Researcher: The target is a DUF6950 domain-containing protein from Rhodobacterales.

Target sequence: MTPVVRLPHWRSALSKCIEEALQRPFEWGQHDCALFAADAVLAMTGVDPAEGWRGRYSTPRGAIRVLRQDGHDDHIAYAEGYLPEVHPARAAMGDIMVVETPEGAALGVVTGAVVAVPGDDGLRFVSRILAFRAFHVPFAGEVV

Starting minibinder: MSKKEKESSAIYLAGKVIIFREMLKNPAFGLSEEQKRVIKRAIKYIKKYITPEHLEKAKKILNQ

In silico complex, binder last:
Amino acid sequence: MTPVVRLPHWRSALSKCIEEALQRPFEWGQHDCALFAADAVLAMTGVDPAEGWRGRYSTPRGAIRVLRQDGHDDHIAYAEGYLPEVHPARAAMGDIMVVETPEGAALGVVTGAVVAVPGDDGLRFVSRILAFRAFHVPFAGEVV
Amino acid sequence: MSKKEKESSAIYLAGKVIIFREMLKNPAFGLSEEQKRVIKRAIKYIKKYITPEHLEKAKKILNQ
Repeated sequence: MTPVVRLPHWRSALSKCIEEALQRPFEWGQHDCALFAADAVLAMTGVDPAEGWRGRYSTPRGAIRVLRQDGHDDHIAYAEGYLPEVHPARAAMGDIMVVETPEGAALGVVTGAVVAVPGDDGLRFVSRILAFRAFHVPFAGEVV
Repeated sequence: MSKKEKESSAIYLAGKVIIFREMLKNPAFGLSEEQKRVIKRAIKYIKKYITPEHLEKAKKILNQ
């Protein structure tokens, strides 16, 4: 089991990941909240948590089916399976949070005071006040 | 998380519920229908992780 830990240049890798997604349209199975979170983790750590199911669905029902076949009730349970949960007030840049949106609970990538979430025509930046659970992407050598 | 951290997290989230309920009650906040819907969903989501005791502790902290 390979630990998910940040590479030395994780900040620039994360920034590039966010920049590439800024105007990227939402697309189930290619760019959605679970896959964007996975993209950020992959960029920061070199480990792709979505390797087994990336691109294997194209609809919301398909996403649920694929996650359940992999043993996860939903996208949040999926994140819980590969990242340690931490106090939401302690989440920092690069961590993953659960954010409430008009479409429901989504995963997002913490940039600071806001959380980046894929939207129809690019990233949406949601206030952290609407973020309720946090999953920490560990640093190398960190005691978690 | 440790038991202590889970308890702290729950009280923290309970504080958000108290604030959100006040925002929904007071028309001076000028919330849109979409904003109200998101806040109501947030309350429902958070309530899965808190107890009435967490709400009482959060209320005490917020009234200080």

All structures and binding outcomes here are predictions, and none comes from a measurement.

The first variant makes the binder mutations Y12K, F20L and Y45R. Tyr12 lies against target His87, Pro88 and Ala89, Phe20 against target Ile129 and Phe132, and Tyr45 against target Val98, Ala105, Phe132 and Arg133. What happens?

Modeller: The combination is computed to be strongly unfavorable, with no reliable placement on the target. Losing so much aromatic surface while bringing charges to partly nonpolar patches may be the cause. The starting design stays.

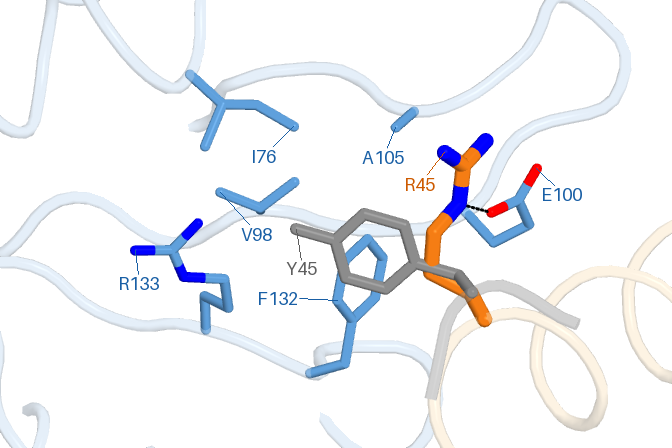
Y45R is shown near target Val98, Ala105, Phe132 and Arg133, with the old side chain gray, the new one orange and target residues blue. Throughout, dashed lines are the polar contacts of just the one model drawn; the description keeps to bonds found in a majority of the models.

Researcher: What about A42S with Y45L? Binder Ala42 meets target Glu100 and Phe132, a helical turn from Tyr45.

Modeller: This pair is also computed to be strongly unfavorable and is dropped. No clear binding mode emerges, perhaps because serine's hydroxyl suits the target's Phe132 ring poorly while leucine covers less than tyrosine.

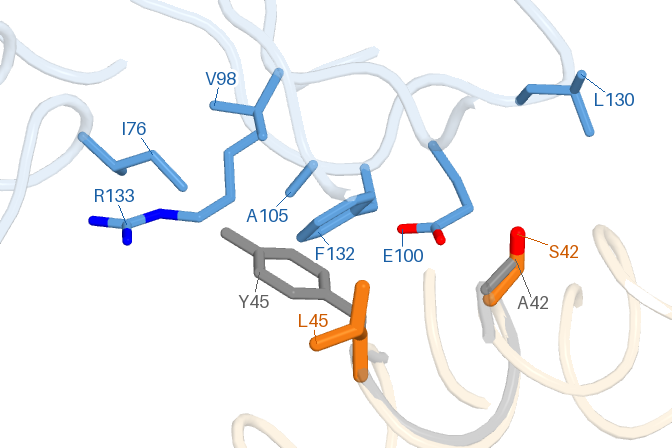
Y45L and A42S are shown with target Glu100, Phe132 and Arg133.

Researcher: Suppose those positions take A42L and Y45I, along with Q35E, where binder Gln35 has no lasting target contact.

Modeller: That is computed to be strongly favorable and becomes the best design so far. Leu42 reaches target Leu130 as well as Glu100 and Phe132, Ile45 sits on target Glu100 and Phe132, and Glu35 stays free. Binder Arg41 gains a salt bridge to target Glu100. Target Phe132 picks up binder Tyr49 but loses packing from Lys16, Phe20 and Ile46. Leucine plausibly fills space that alanine leaves empty, though the credit belongs to the whole set.

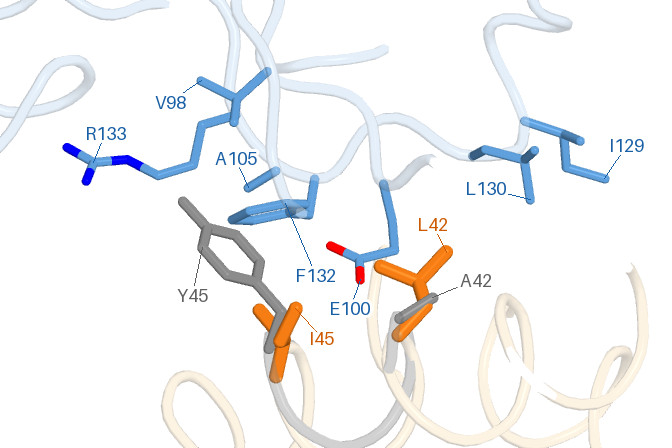
Y45I and A42L appear beside target Glu100, Leu130 and Phe132.

Researcher: From that design, how do Y12H, E34L and I45Y fare? Tyr12 covers target His87 to Ala89, Glu34 touches target Pro102, and Ile45 meets target Glu100 and Phe132.

Modeller: They are computed to be highly unfavorable, leaving the binder's position uncertain. Tyrosine fits at 45 in the starting design, so it may crowd the new Leu42, or histidine may be a poor substitute at 12.

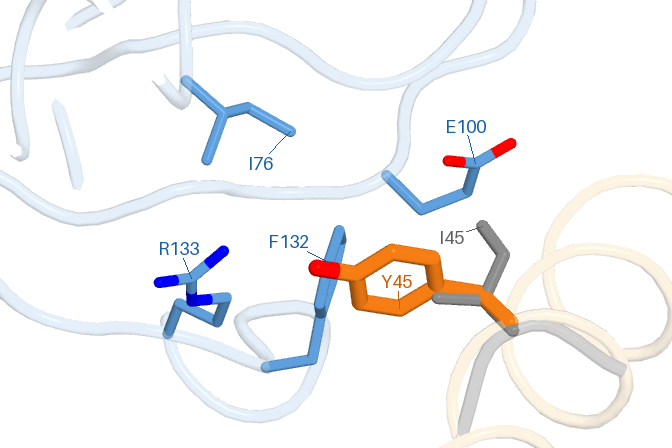
I45Y is overlaid on the earlier pose near target Glu100, Phe132 and Arg133.

Researcher: And K16Q with I45T? Lys16 hydrogen-bonds to the backbone of target Ile129 and Ala131, while Ile45 rests by target Phe132.

Modeller: The effect is computed to be very unfavorable. The binder docks differently, with Gln16 on target Phe125 and Thr45 on target Glu19. Giving up lysine's long, charged donor and some nonpolar bulk probably undermines the original site.

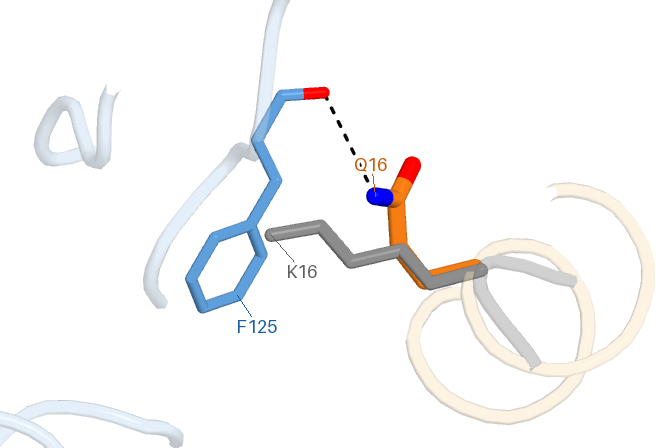
K16Q is shown by target Phe125, with the old binder overlaid on the new pose.

Researcher: Next are Y12E and L42Y. Tyr12 lies around target Pro88, and Leu42 among target Glu100, Leu130 and Phe132.

Modeller: Together they are computed to be strongly unfavorable, and no dependable complex forms. Glutamate likely cannot replace the ring's packing, and tyrosine may be too big for position 42.

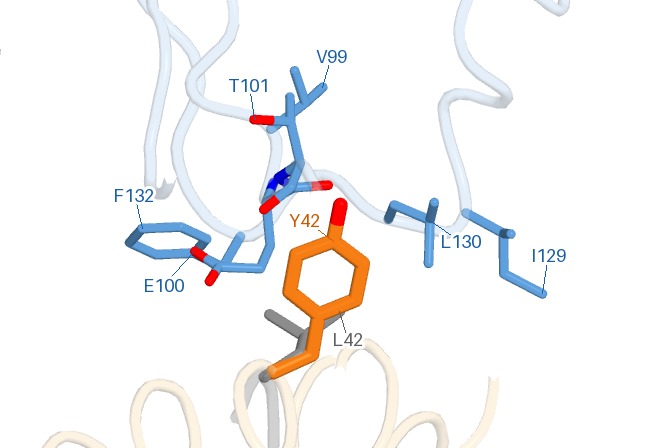
L42Y is overlaid on the earlier pose among target Glu100, Leu130 and Phe132.

Researcher: What of K16M, I39Y and Y49K? Lys16 bonds to the target backbone, Ile39 grazes target Leu130, and Tyr49 leans on target Phe132 and Arg133.

Modeller: This variant is computed to be unfavorable by a wide margin, without a settled position. Methionine's side chain cannot donate lysine's hydrogen bonds, which is one plausible cause.

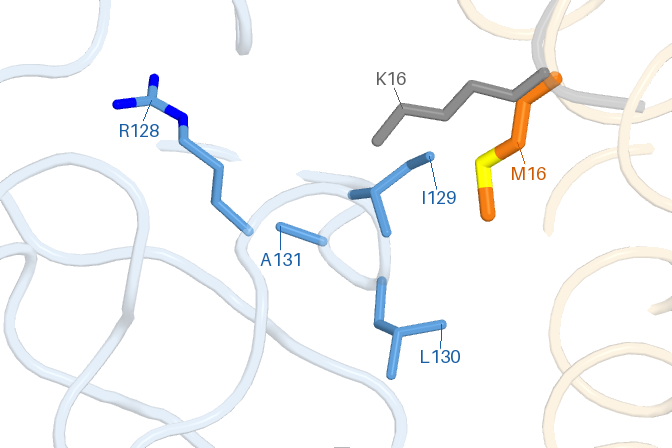
K16M is overlaid on the earlier pose beside target Ile129 and Ala131.

Researcher: Consider S8E, E22N and I46L. Ser8 hydrogen-bonds to target His87, Glu22 has no regular partner, and Ile46 just brushes target Phe132.

Modeller: They are computed to be unfavorable, though less severely. Glu8 only skims target His87, Asn22 stays free, and Leu46 remains marginal to target Phe132. Binder Val38 also loses target Leu130. That loss and the missing hydrogen bond may explain the decline.

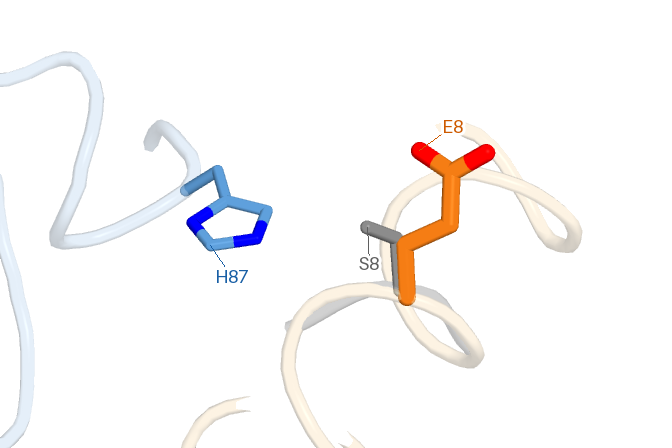
S8E appears next to target His87.

Researcher: How about E5K, I46W and Y49P? Glu5 forms a salt bridge with target Arg90, Ile46 is at the edge of target Phe132, and Tyr49 contacts target Phe132 and Arg133.

Modeller: The set is computed to be strongly unfavorable, and its docking is unresolved. Charge reversal beside an arginine, tryptophan's bulk and a proline within a helix could each contribute.

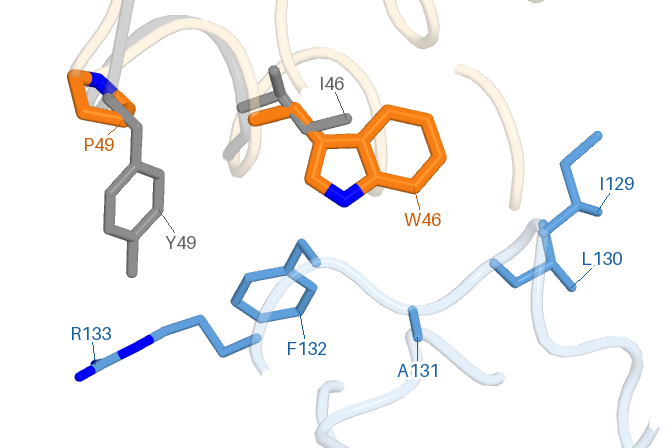
Y49P and I46W are overlaid on the earlier pose near target Phe132 and Arg133.

Researcher: Now K16R, V38E and L42V. Lys16 holds the target backbone, Val38 touches target Glu100, Pro102 and Leu130, and Leu42 touches target Glu100, Leu130 and Phe132.

Modeller: These are computed to be highly unfavorable, with no trustworthy arrangement. Glu38 would put negative charge beside target Glu100, and valine may underfill the space at 42.

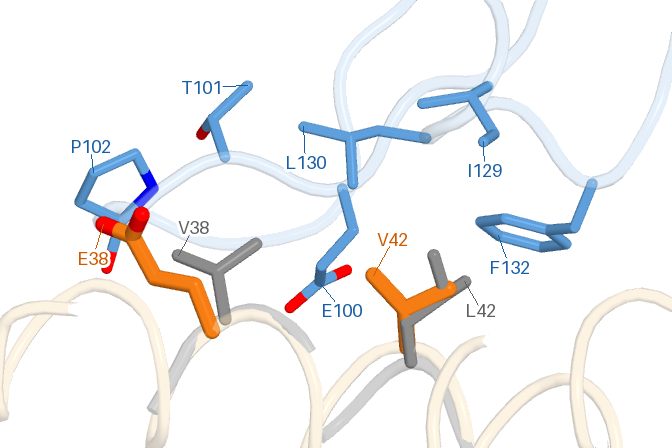
V38E and L42V are overlaid on the earlier pose by target Glu100, Pro102, Leu130 and Phe132.

Researcher: What follows from M1R, Y12G and F20V? Met1 lies along target Glu85, Val86 and His87, Tyr12 over target Pro88, and Phe20 against target Ile129.

Modeller: The result is computed to be very unfavorable, and the binder finds no definite seat. Glycine removes the ring at 12 and tends to destabilize helices, making it a reasonable suspect.

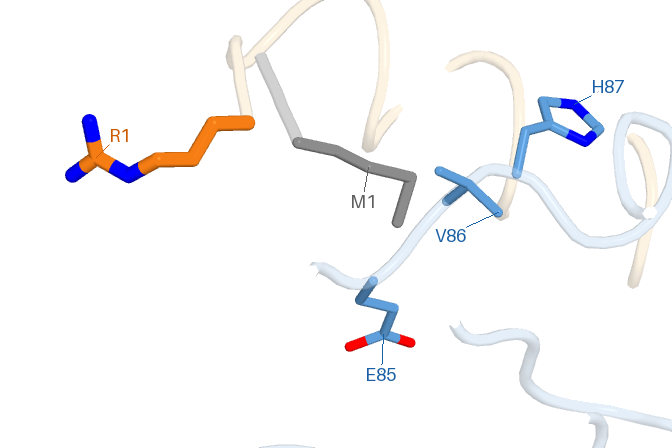
M1R is overlaid on the earlier pose alongside target Glu85, Val86 and His87.

Researcher: And S8T, L13W and V38T? Ser8 bonds to target His87, Leu13 presses on target Phe132, and Val38 sits by target Pro102 and Leu130.

Modeller: That trio is computed to be strongly unfavorable, yielding no convincing complex. Tryptophan may overcrowd target Phe132, while threonine at 38 brings a hydroxyl into largely nonpolar packing.

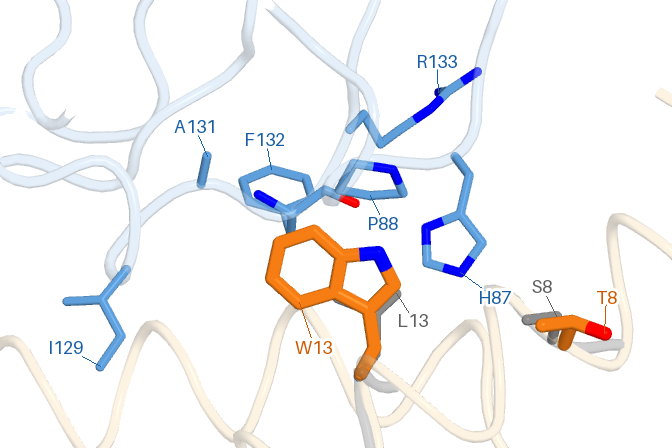
L13W and S8T are overlaid on the earlier pose near target His87 and Phe132.

Researcher: Take V38H, R41H and Y49Q. Val38 and Tyr49 contact target Leu130 and Arg133 respectively. Arg41 pairs with target Glu100 and hydrogen-bonds to the backbone of target Thr101 and Pro102.

Modeller: Their joint effect is computed to be highly unfavorable, and the placement is unclear. Histidine is shorter than arginine and mostly neutral, so it probably cannot maintain that network.

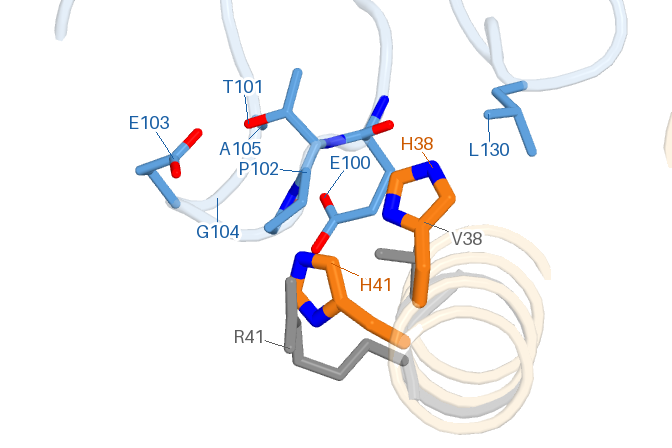
V38H and R41H are overlaid on the earlier pose by target Glu100, Thr101 and Pro102.

Researcher: What about S9T and F20L? Ser9 rests on target His87, and Phe20 on target Ile129.

Modeller: The pair is computed to be favorable and carries forward as the best design so far. Thr9 meets target Pro88, Leu20 only grazes target Ile129, and binder Val38 gains target Thr101. Binder Met1 loses target His87, and Tyr49 eases away from target Phe132 and Arg133. Threonine's added methyl may suit the proline ring, although neither mutation is isolated.

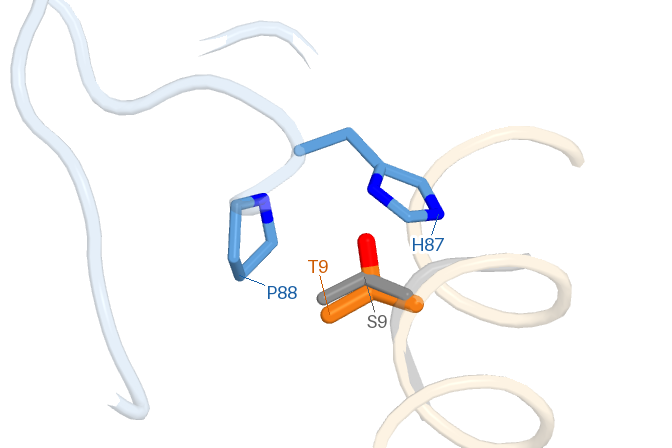
S9T appears with target His87 and Pro88.

Researcher: On that background, what do S8T, L20P and Y49F do? Ser8 bonds to target His87, Leu20 skims target Ile129, and Tyr49 skims target Phe132 and Arg133.

Modeller: They are computed to be strongly unfavorable, with no well-defined pose. Proline likely disrupts the first helix, though threonine could also disturb the hydrogen bond at 8.

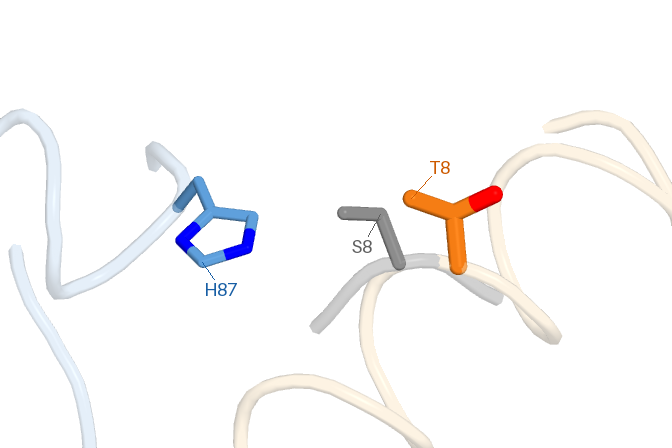
S8T is overlaid on the earlier pose next to target His87.

Researcher: And M1R, I45V and Y49M? Met1 touches target Glu85 and Val86, Ile45 contacts target Phe132, and Tyr49 lies at the fringe of target Arg133.

Modeller: This is computed to be very unfavorable. None of the new side chains keeps a stable contact, and binder Val38 loses target Leu130. Valine may be too short at 45, or methionine's packing at 1 may be missed.

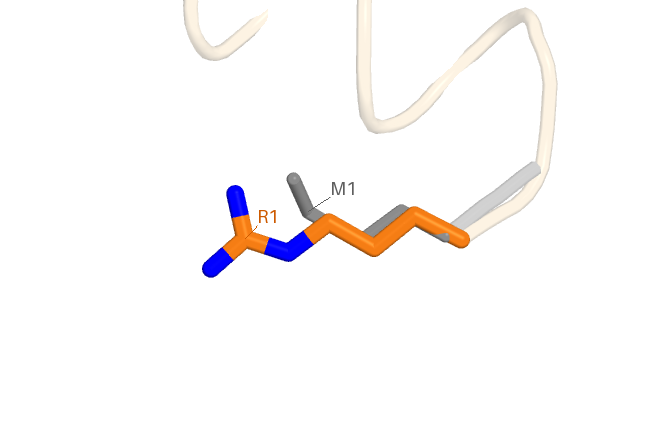
M1R is shown with the old binder overlaid on the new pose and no target residue near enough to draw.

Researcher: How do T9V, A28S and Y49R compare? Thr9 sits on target Pro88, Ala28 is in a loop without a steady partner, and Tyr49 lightly contacts target Phe132 and Arg133.

Modeller: The variant is computed to be favorable and is now the best design so far. Val9 touches both His87 and Pro88 of the target, while Ser28 stays free. Arg49 lies against target Arg133 despite their like charges, which does not readily explain a gain. Better nonpolar packing at 9 is a possible reason.

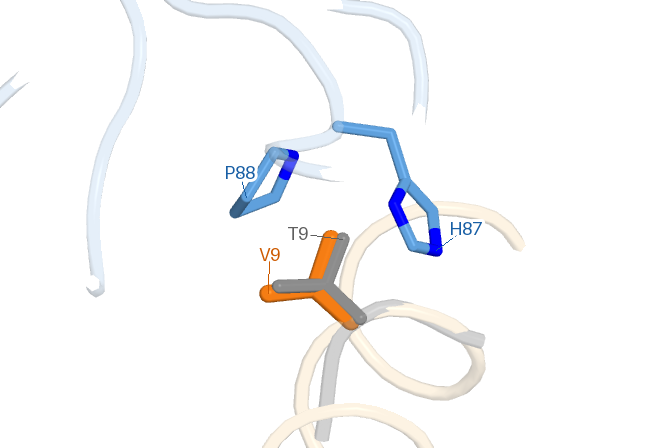
T9V appears beside target His87 and Pro88.

Researcher: What about Y12F, V38F and I39E? Tyr12 covers target His87 to Ala89, Val38 meets target Glu100 to Pro102 and Leu130, and Ile39 brushes that same leucine.

Modeller: They are computed to be strongly unfavorable. The binder relocates, putting Phe12 on target Asp121 to Leu123 and Phe38 near target Leu14, Ile18 and Met93. Glu39 hydrogen-bonds to target Thr111 and the backbone of Gly112 and Ala113. Phenylalanine may be too large for the original niche at 38.

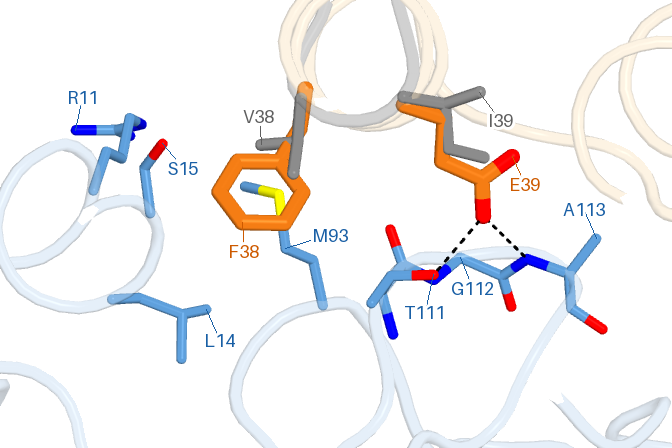
V38F and I39E are shown near target Leu14, Met93 and Thr111, with the old binder overlaid on the new pose.

Researcher: Which design is best overall?

Modeller: The one carrying S9V, F20L, A28S, Q35E, A42L, Y45I and Y49R. Relative to the start it is computed to be strongly favorable, and its interface is predicted with confidence.

Final sequence: MSKKEKESVAIYLAGKVIILREMLKNPSFGLSEEEKRVIKRLIKIIKKRITPEHLEKAKKILNQ

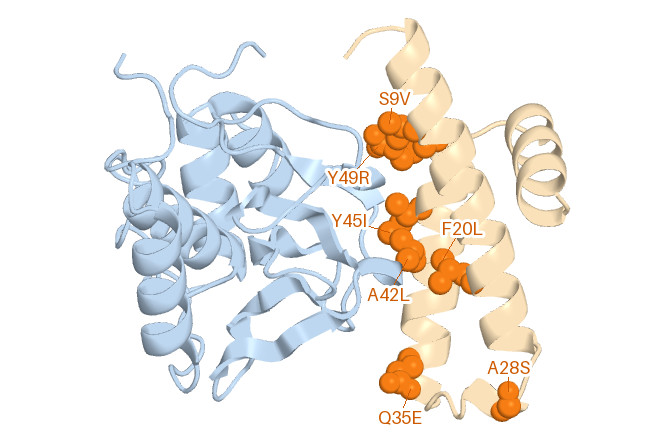
The whole final complex shows the target in pale blue and the binder in pale orange, with side chains that differ from the start as orange spheres.

Researcher: So what does this target want from a binder?

Modeller: The predictions favor medium-sized aliphatic side chains around target Leu130 and Phe132, supplied by binder Leu13, Val38, Leu42, Ile45 and Ile46. At target His87 and Pro88 they favor binder Ser8 for hydrogen bonding and Val9 and Tyr12 for packing, with Met1 on the adjoining target loop. Charged binder residues complete the fit: Glu5 pairs with target Arg90, Lys16 bonds to the backbone of target Arg128, Ile129 and Ala131, and Arg41 engages target Glu100 and the backbone beside it.

Because the mutations come in groups, each positional preference is an inference. Binder positions 20 and 49 can do without their rings. The predictions favor keeping Tyr12 and the charged anchors, and avoiding helix prolines, bulky rings at 13, 38 or 42, and polar or undersized replacements at 38, 42 and 45.